# Side-chain changes in a minibinder against pyridoxamine 5'-phosphate oxidase

Target, pyridoxamine 5'-phosphate oxidase: MSLAMNSIRQLLRGLPSLAPPLPAFDVSRASPTPAAQFTDWLHHAIDAGVREPHAMTLSTVDPDGVPDARVLILKDLTDDTWWFATSSASPKGRHLTATPRAALTFYWPELGRQIRVRGPVITADPATSAQDFRERGASARAMAATGRQSTPKTAAPVPRDAPTDYPEWTVYGVAAGEAEFWQGDPDRDHTRLRYTATGGGWEKTQLCP

Starting binder: MSARQRALEARRERLEELEERTLFDLEYPEMRTRGHEDAGGASPEEEREGLEMLLRRTRRALRKVAAAA

Folding the sequences together gives this model.
Amino acid sequence: MSLAMNSIRQLLRGLPSLAPPLPAFDVSRASPTPAAQFTDWLHHAIDAGVREPHAMTLSTVDPDGVPDARVLILKDLTDDTWWFATSSASPKGRHLTATPRAALTFYWPELGRQIRVRGPVITADPATSAQDFRERGASARAMAATGRQSTPKTAAPVPRDAPTDYPEWTVYGVAAGEAEFWQGDPDRDHTRLRYTATGGGWEKTQLCP
Amino acid sequence: MSARQRALEARRERLEELEERTLFDLEYPEMRTRGHEDAGGASPEEEREGLEMLLRRTRRALRKVAAAA
């Protein structure tokens, strides 16, 4: 009888997740900082062939307190700060200006791994942001400089000029106040390690699954 | 096939795909696609160096998969 697979509910319950084998996560060997721990996991993800391991969901809050989210890429990781770049004129840029707090989520299903980073958002100095824009390809610069990202599409062409300067292009950083490393387990005994910033270092706490 | 052998085969396939993409990007940098909004922001020299490092790393990983098989 094919009727058993006619509902979205039944289809979803048939989908696999956390298929073994999955890597182990020995929290007693975890790095002292979340940046070092992320770097170790990123190297493993690359070596395991995880697709786009640098892609992350950026979560922001709009002026009405409503969460919003989209995927973009990690551009750098320094001093426990996760860096990315976007236009300050975009919806996400306006959210960050009004409420400079964000969360980042990485999900690597090939390894059953998730990383979450939360904290205040800072901006790089203007020279760093300007350099990041100049290093973009010509068509990407022309497109960004229209300021039309996320606006209704019109027939108006993108100007052929590719400016070297777009002041709204901004390198943002999430300065981690908290980070969590999550390793899935097929028997639901997931390993969760939370880093919490202290005044001069990091506190590591293993959480219940 | 065992769960271990299935995982090794899946890893090999992903790494071979990455190797092929990396070689193509090294040969034809002008055709490289980035896909994600707001991607880019590296000089051609930085991109080449990153691709070369990735290629060496991917090939090392492929050798480890072959040895474990």

The structures and binding changes described here were computed, not observed in experiments.

## Helix 1, the loop and helix 2

Step 1 put R14T/E37Y into the starting binder, the first template, and lowered predicted binding. R14, on binder helix 1, had hydrogen-bonded to the backbone of target A48 and G49 and packed against G49, R51 and E110. E37, in the binder's loop, had formed a salt bridge with target K92. The variant could not be placed reliably. Threonine lacks arginine's reach and tyrosine lacks glutamate's charge, so either could have been responsible.

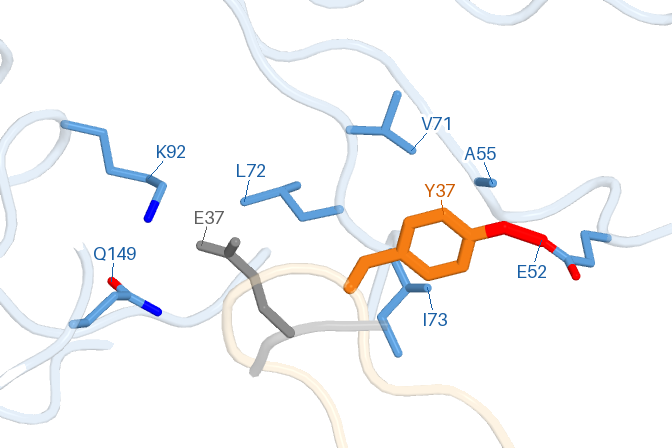
E37Y near target I73, K92 and Q149, with the old side chain gray, the new one orange and target residues blue. The close-ups each come from a single predicted structure, whose polar contacts are dashed; only those that persist from model to model count as bonds in the text.

Step 2, R14L/G40D, was probably neutral for predicted binding. Leucine gave up R14's hydrogen bonds but still packed against target G49 and E110. In the loop, D40 traded glycine's backbone hydrogen bond with target K75 for one to the G137 backbone, and lay against R136 and A140. Gains may have offset losses, and the template stayed.

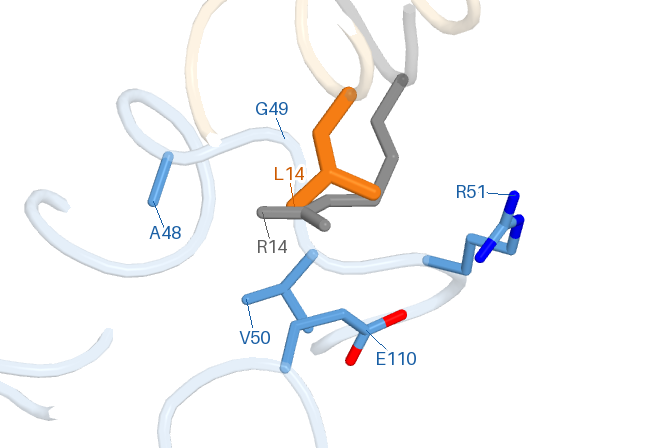
R14L beside target A48, G49, R51 and E110.

With R57Y in step 3, the binder's modelled hold on the target was weaker. R57, on helix 2, had hydrogen-bonded to and packed against target H43 while forming a salt bridge with D47. No dependable pose emerged for tyrosine, whose rigid ring may have fitted this target helix less well than a flexible chain.

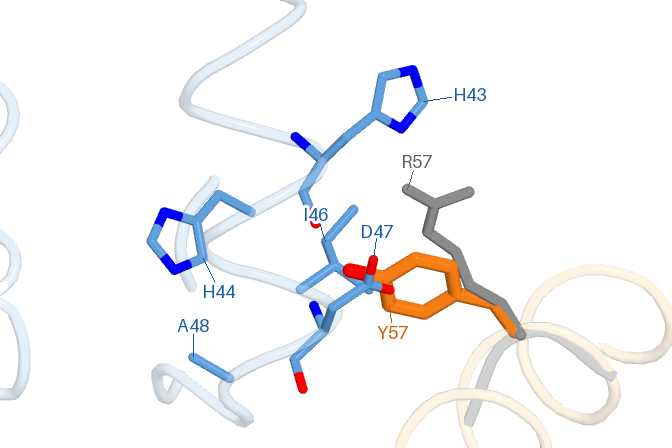
R57Y laid onto the earlier design's pose, near target H43, I46 and D47.

For A3W/D38H in step 4, predicted affinity declined. Binder A3 had only grazed target P21, whereas D38 had hydrogen-bonded to T86 and Q149, paired with K92 and packed against W169. The variant's placement was uncertain. Crowding by histidine seemed a likely cause, though the tryptophan could not be cleared.

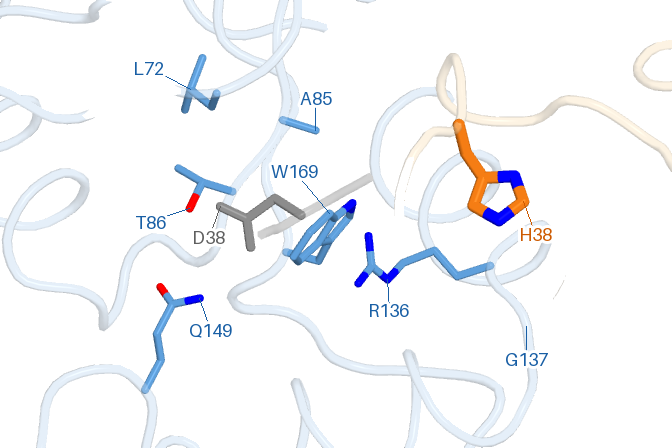
D38H laid onto the earlier design's pose, among target T86, R136, Q149 and W169.

Step 5 tested R11Q, which gave a tighter predicted binder and became the template. On helix 1, arginine had simply packed against target A48. Glutamine kept that contact and added a hydrogen bond to the D47 backbone, suggesting that the shorter amide was better placed to meet the target's main chain. Binder D38 also shifted, gaining a hydrogen bond to the target I73 backbone and losing its packing against T86.

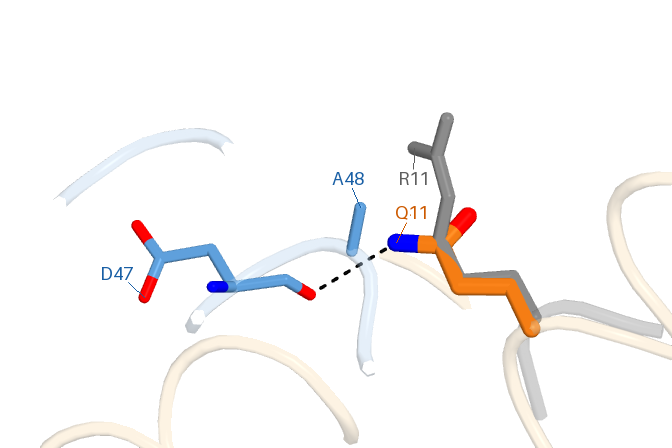
R11Q beside target D47 and A48.

Introducing R14Q in step 6 sharply lowered predicted binding. Arginine's backbone hydrogen bonds to target A48 and G49 had been part of the template, and no convincing complex formed with glutamine. Since leucine had been tolerated alongside G40D, charge was probably not the whole explanation. Glutamine may have offered neither arginine's reach nor leucine's nonpolar packing.

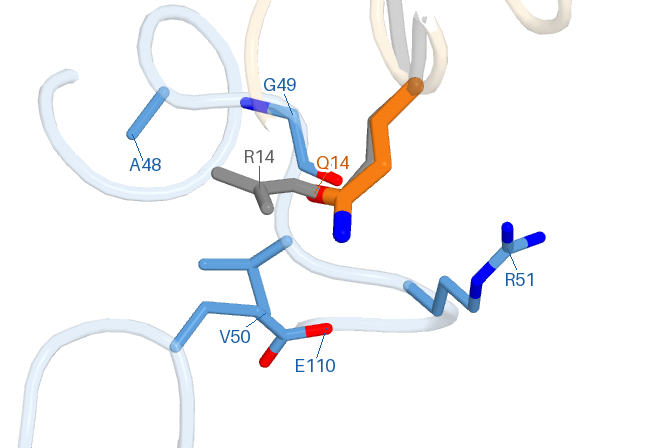
R14Q near target A48, G49, R51 and E110.

Swapped into the template in step 7, D38G/R57M boosted predicted binding, and both changes were carried forward. G38 kept the backbone hydrogen bond to target K75 while shedding aspartate's contacts with I73 and W169. M57 lost the salt bridge to target D47 but packed against H43 and I46. Glycine may have relaxed the loop, and methionine may have suited the nonpolar I46 while staying more flexible than tyrosine. Neither was tested alone, so the credit belonged to the pair.

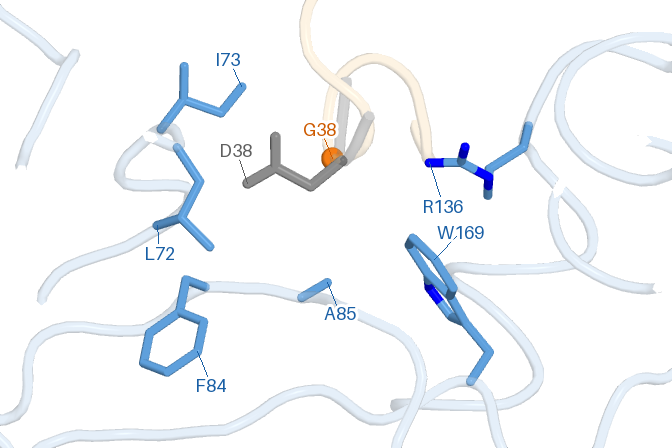
D38G near target I73, R136 and W169.

## The loop and the flanks of the interface

Step 8, E37S/A39Y, probably made a much worse binder, going by the prediction. By then binder E37 was hydrogen-bonding to target T86 and Q149, D38's original partners, as well as pairing with K92. The backbones of E37 and A39 both bonded to target R136. The variant had no trustworthy pose. Serine was probably too short to maintain that network, and tyrosine may have crowded the loop.

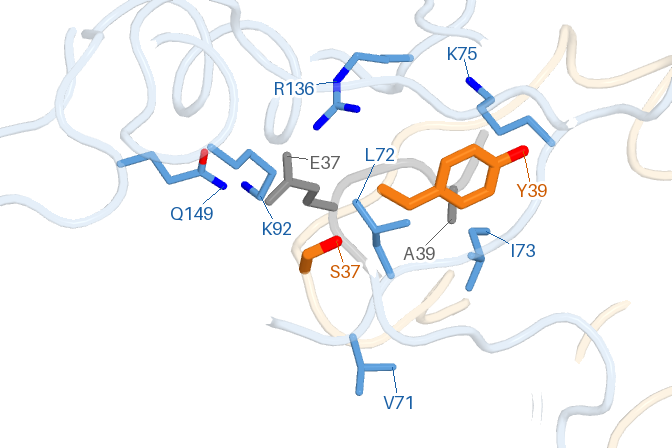
E37S/A39Y near target K75, K92, R136 and Q149.

With H36Y in step 9, the modelled hold grew stronger, and this variant became the template. Histidine had hydrogen-bonded to target E52 and packed against I73. Tyrosine did both and also packed against E52. Its larger ring plausibly covered more of this mixed polar and nonpolar patch while still offering the carboxylate a donor.

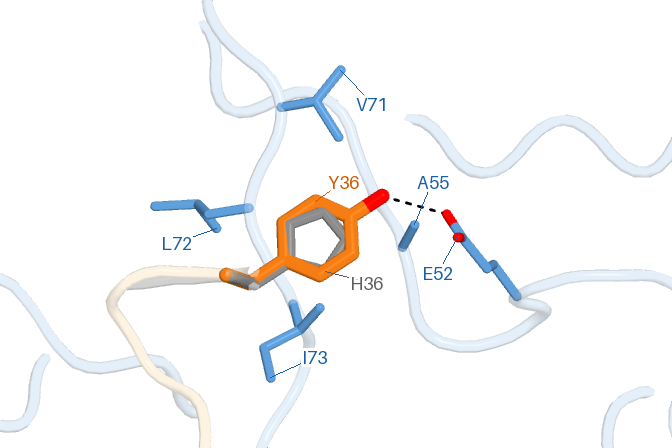
H36Y beside target E52, V71 and I73.

For A3R/L18Q in step 10, predicted affinity held roughly steady, and neither change was kept. On helix 1, R3 packed against target P20, where alanine had skimmed P21. Q18 brushed target I46, G49 and V50, where leucine had made no lasting contact. Meanwhile, binder R14 lost its hydrogen bond to G49 and its contact with R51, and binder E37 gained packing against W169, with little net effect.

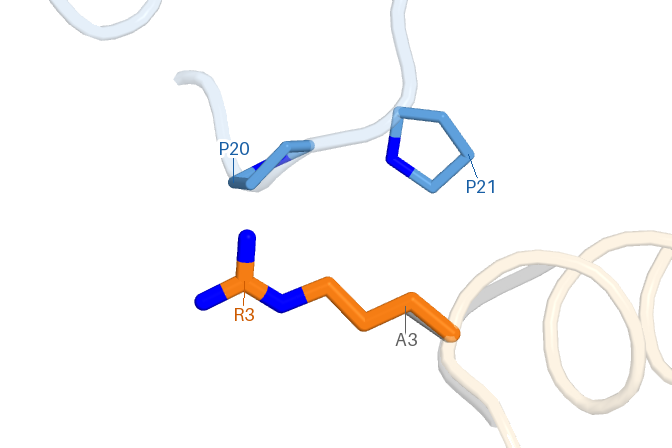
A3R near target P20 and P21.

Step 11 tested Y36F/E37L, and the result was a far looser predicted binder. Phenylalanine removed the hydroxyl available to target E52, while leucine removed the carboxylate that had engaged T86, Q149 and K92. The binding position could not be established. Losing these polar groups was a reasonable explanation, but their separate costs remained unknown.

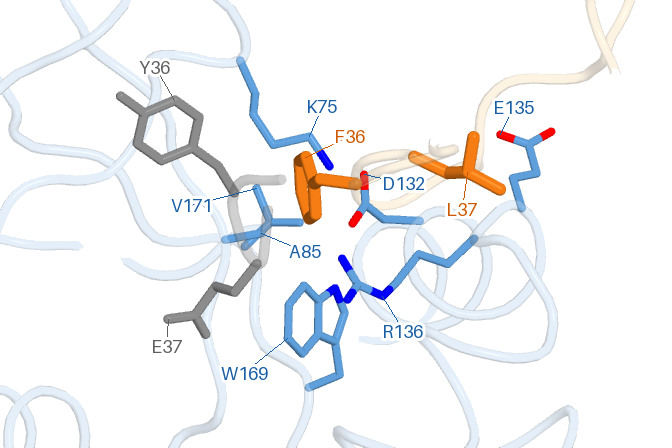
Y36F/E37L laid onto the earlier design's pose, with target K75, E135, R136 and W169.

## Helix 2 and the outer contacts

Introducing E46A/K64Q in step 12 greatly lowered predicted binding. On helix 2, E46 had sat near the like-charged target E135, and K64 had only just reached target D47. Neither replacement made a stable contact. Removing a repulsion might have been expected to help, but binder E37 and A39 lost their backbone hydrogen bonds to target R136. This suggested an indirect disturbance of the loop.

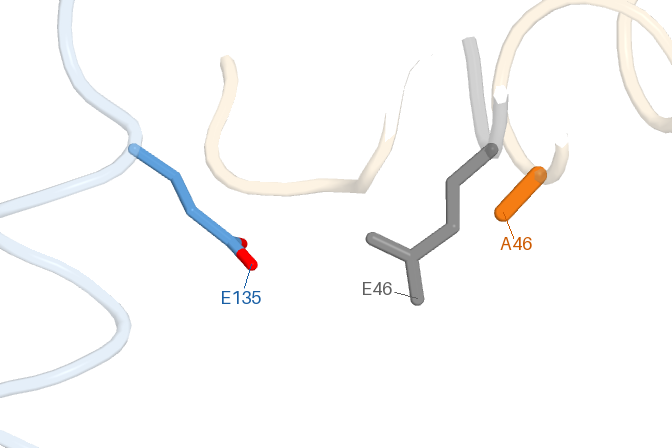
E46A near target E135.

Swapped in at step 13, G40K/E46M severely impaired predicted binding. Binder G40 had bonded through its backbone to target K75, and E46 had neighbored E135. The variant found no reliable pose. Aspartate had been tolerated at position 40, so a side chain there was not forbidden. Lysine may have been repelled by target R136, or the loss of E46 may have been the problem.

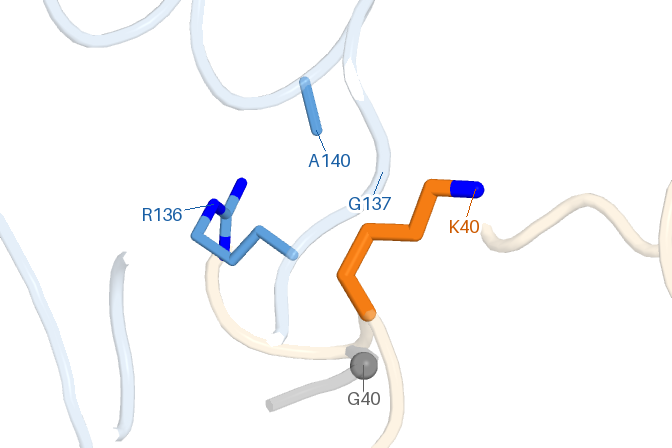
G40K near target R136, G137 and A140.

Step 14, L18Q/E20R, was probably neutral in predicted affinity and was not adopted. Q18 again made glancing contact with target I46, G49 and V50, while binder position 20 had no persistent partner as either glutamate or arginine. Binder R14 again lost contact with target R51, hinting that L18Q had nudged it both times.

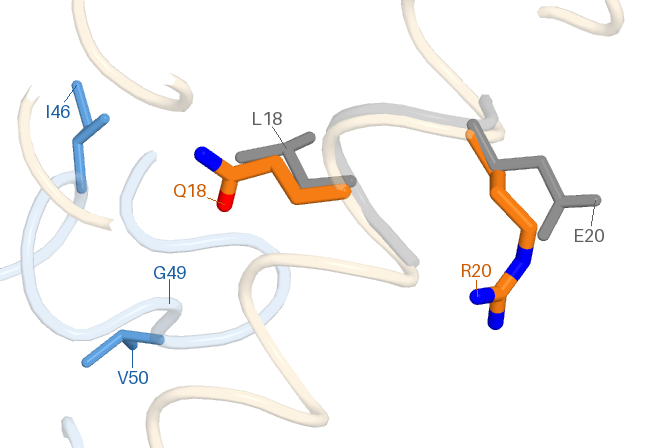
L18Q/E20R with target I46, G49 and V50.

With A3R alone in step 15, the modelled hold was essentially unchanged, so the template stayed. Arginine again rested against target P20 in place of alanine's faint contact with P21. A flexible side chain at the tip of a helix probably buried too little surface to matter.

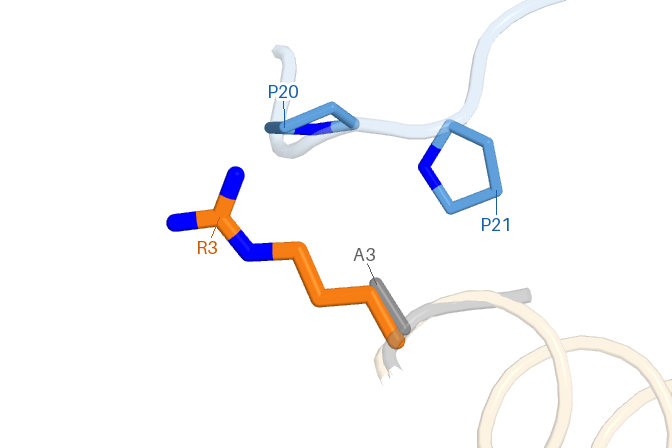
A3R beside target P20 and P21.

For A66D in step 16, predicted affinity stayed about level, and the change was dropped. Neither residue made lasting contact with the target from the end of helix 2, which probably explained why the added charge was tolerated. Binder E37 picked up packing against target W169 without evident benefit.

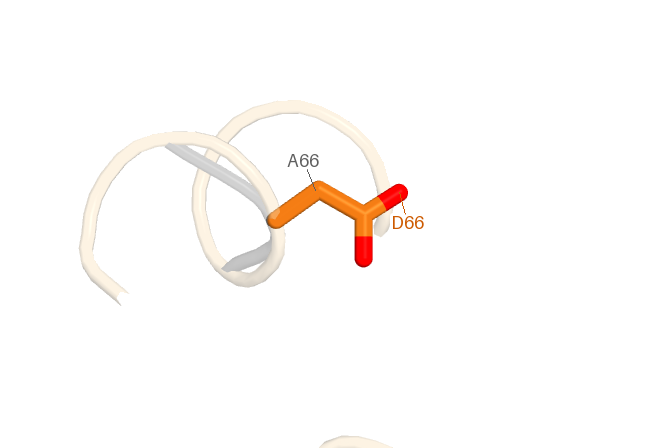
A66D, with no target residue close enough to be drawn.

Step 17 tested A3R/T33H, giving a binder predicted to be about as tight as the template, which was retained. R3 packed against target P20 once more, and loop position 33 stayed clear of the target before and after. Binder G40 lost its backbone hydrogen bond to target K75, so that bond appeared dispensable here.

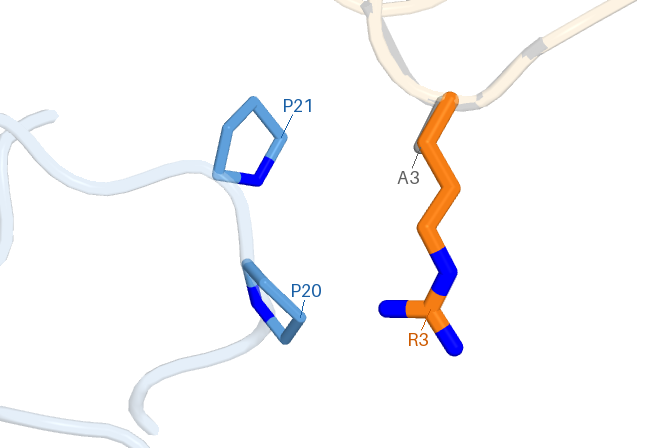
A3R with target P20 and P21.

Introducing A42G/E46Y in step 18 lowered predicted binding substantially. In the loop, G42 gained a backbone hydrogen bond to target E135, which alanine had only grazed. Y46 removed the like-charge pairing with E135 and made no steady contact. These contacts did not explain the loss. Every E46 replacement had fared badly, hinting at a structural role, although each had come with a second change.

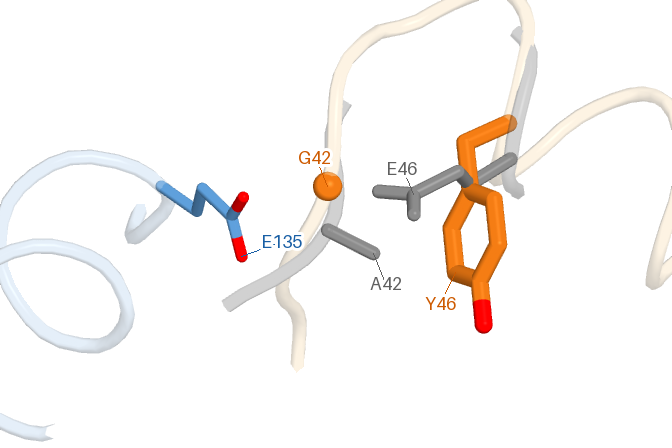
A42G/E46Y near target E135.

## The whole interface

The best design was the template from step 9, carrying R11Q/H36Y/D38G/R57M. It was predicted to bind far better than the starting binder, with a confidently modelled interface.

Final binder: MSARQRALEAQRERLEELEERTLFDLEYPEMRTRGYEGAGGASPEEEREGLEMLLRMTRRALRKVAAAA

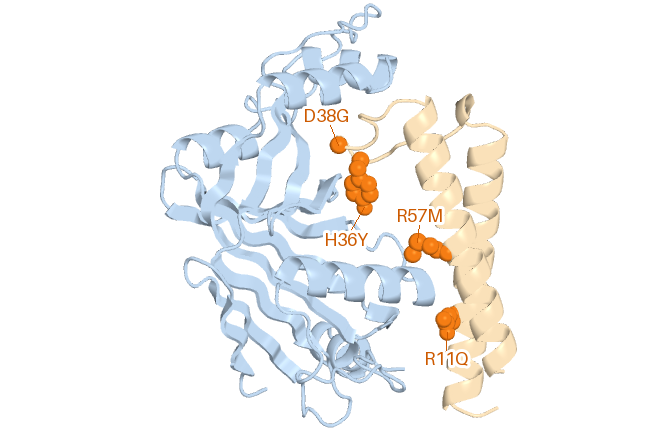
The final complex, with the target pale blue, the binder pale orange and side chains that differ from the start as orange spheres.

On helix 1, the predictions favored glutamine at position 11 and arginine at 14, both hydrogen-bonding to the target backbone from D47 to G49. Leucine at 14 was tolerated in one pairing, whereas glutamine was very costly. Binder A7, L15 and E17 supported this face, the last through a salt bridge with target R51.

In the loop, the predictions favored an aromatic donor, tyrosine, at 36 against target E52 and I73, and glutamate at 37 for T86, K92 and Q149. Small residues from 38 to 41 accompanied backbone hydrogen bonds to target K75, R136 and E135. On helix 2, flexible, nonpolar methionine at 57 against target H43 and I46 was favored together with G38.

The predictions argued against tyrosine at 57 and, with less certainty because the changes were paired, against replacing E37, putting rings at 38 or 39, or placing lysine at 40. They also favored keeping E46, despite its apparent repulsion with target E135. The changes at peripheral binder positions 18, 20, 33 and 66, like arginine at 3, offered no clear predicted gain.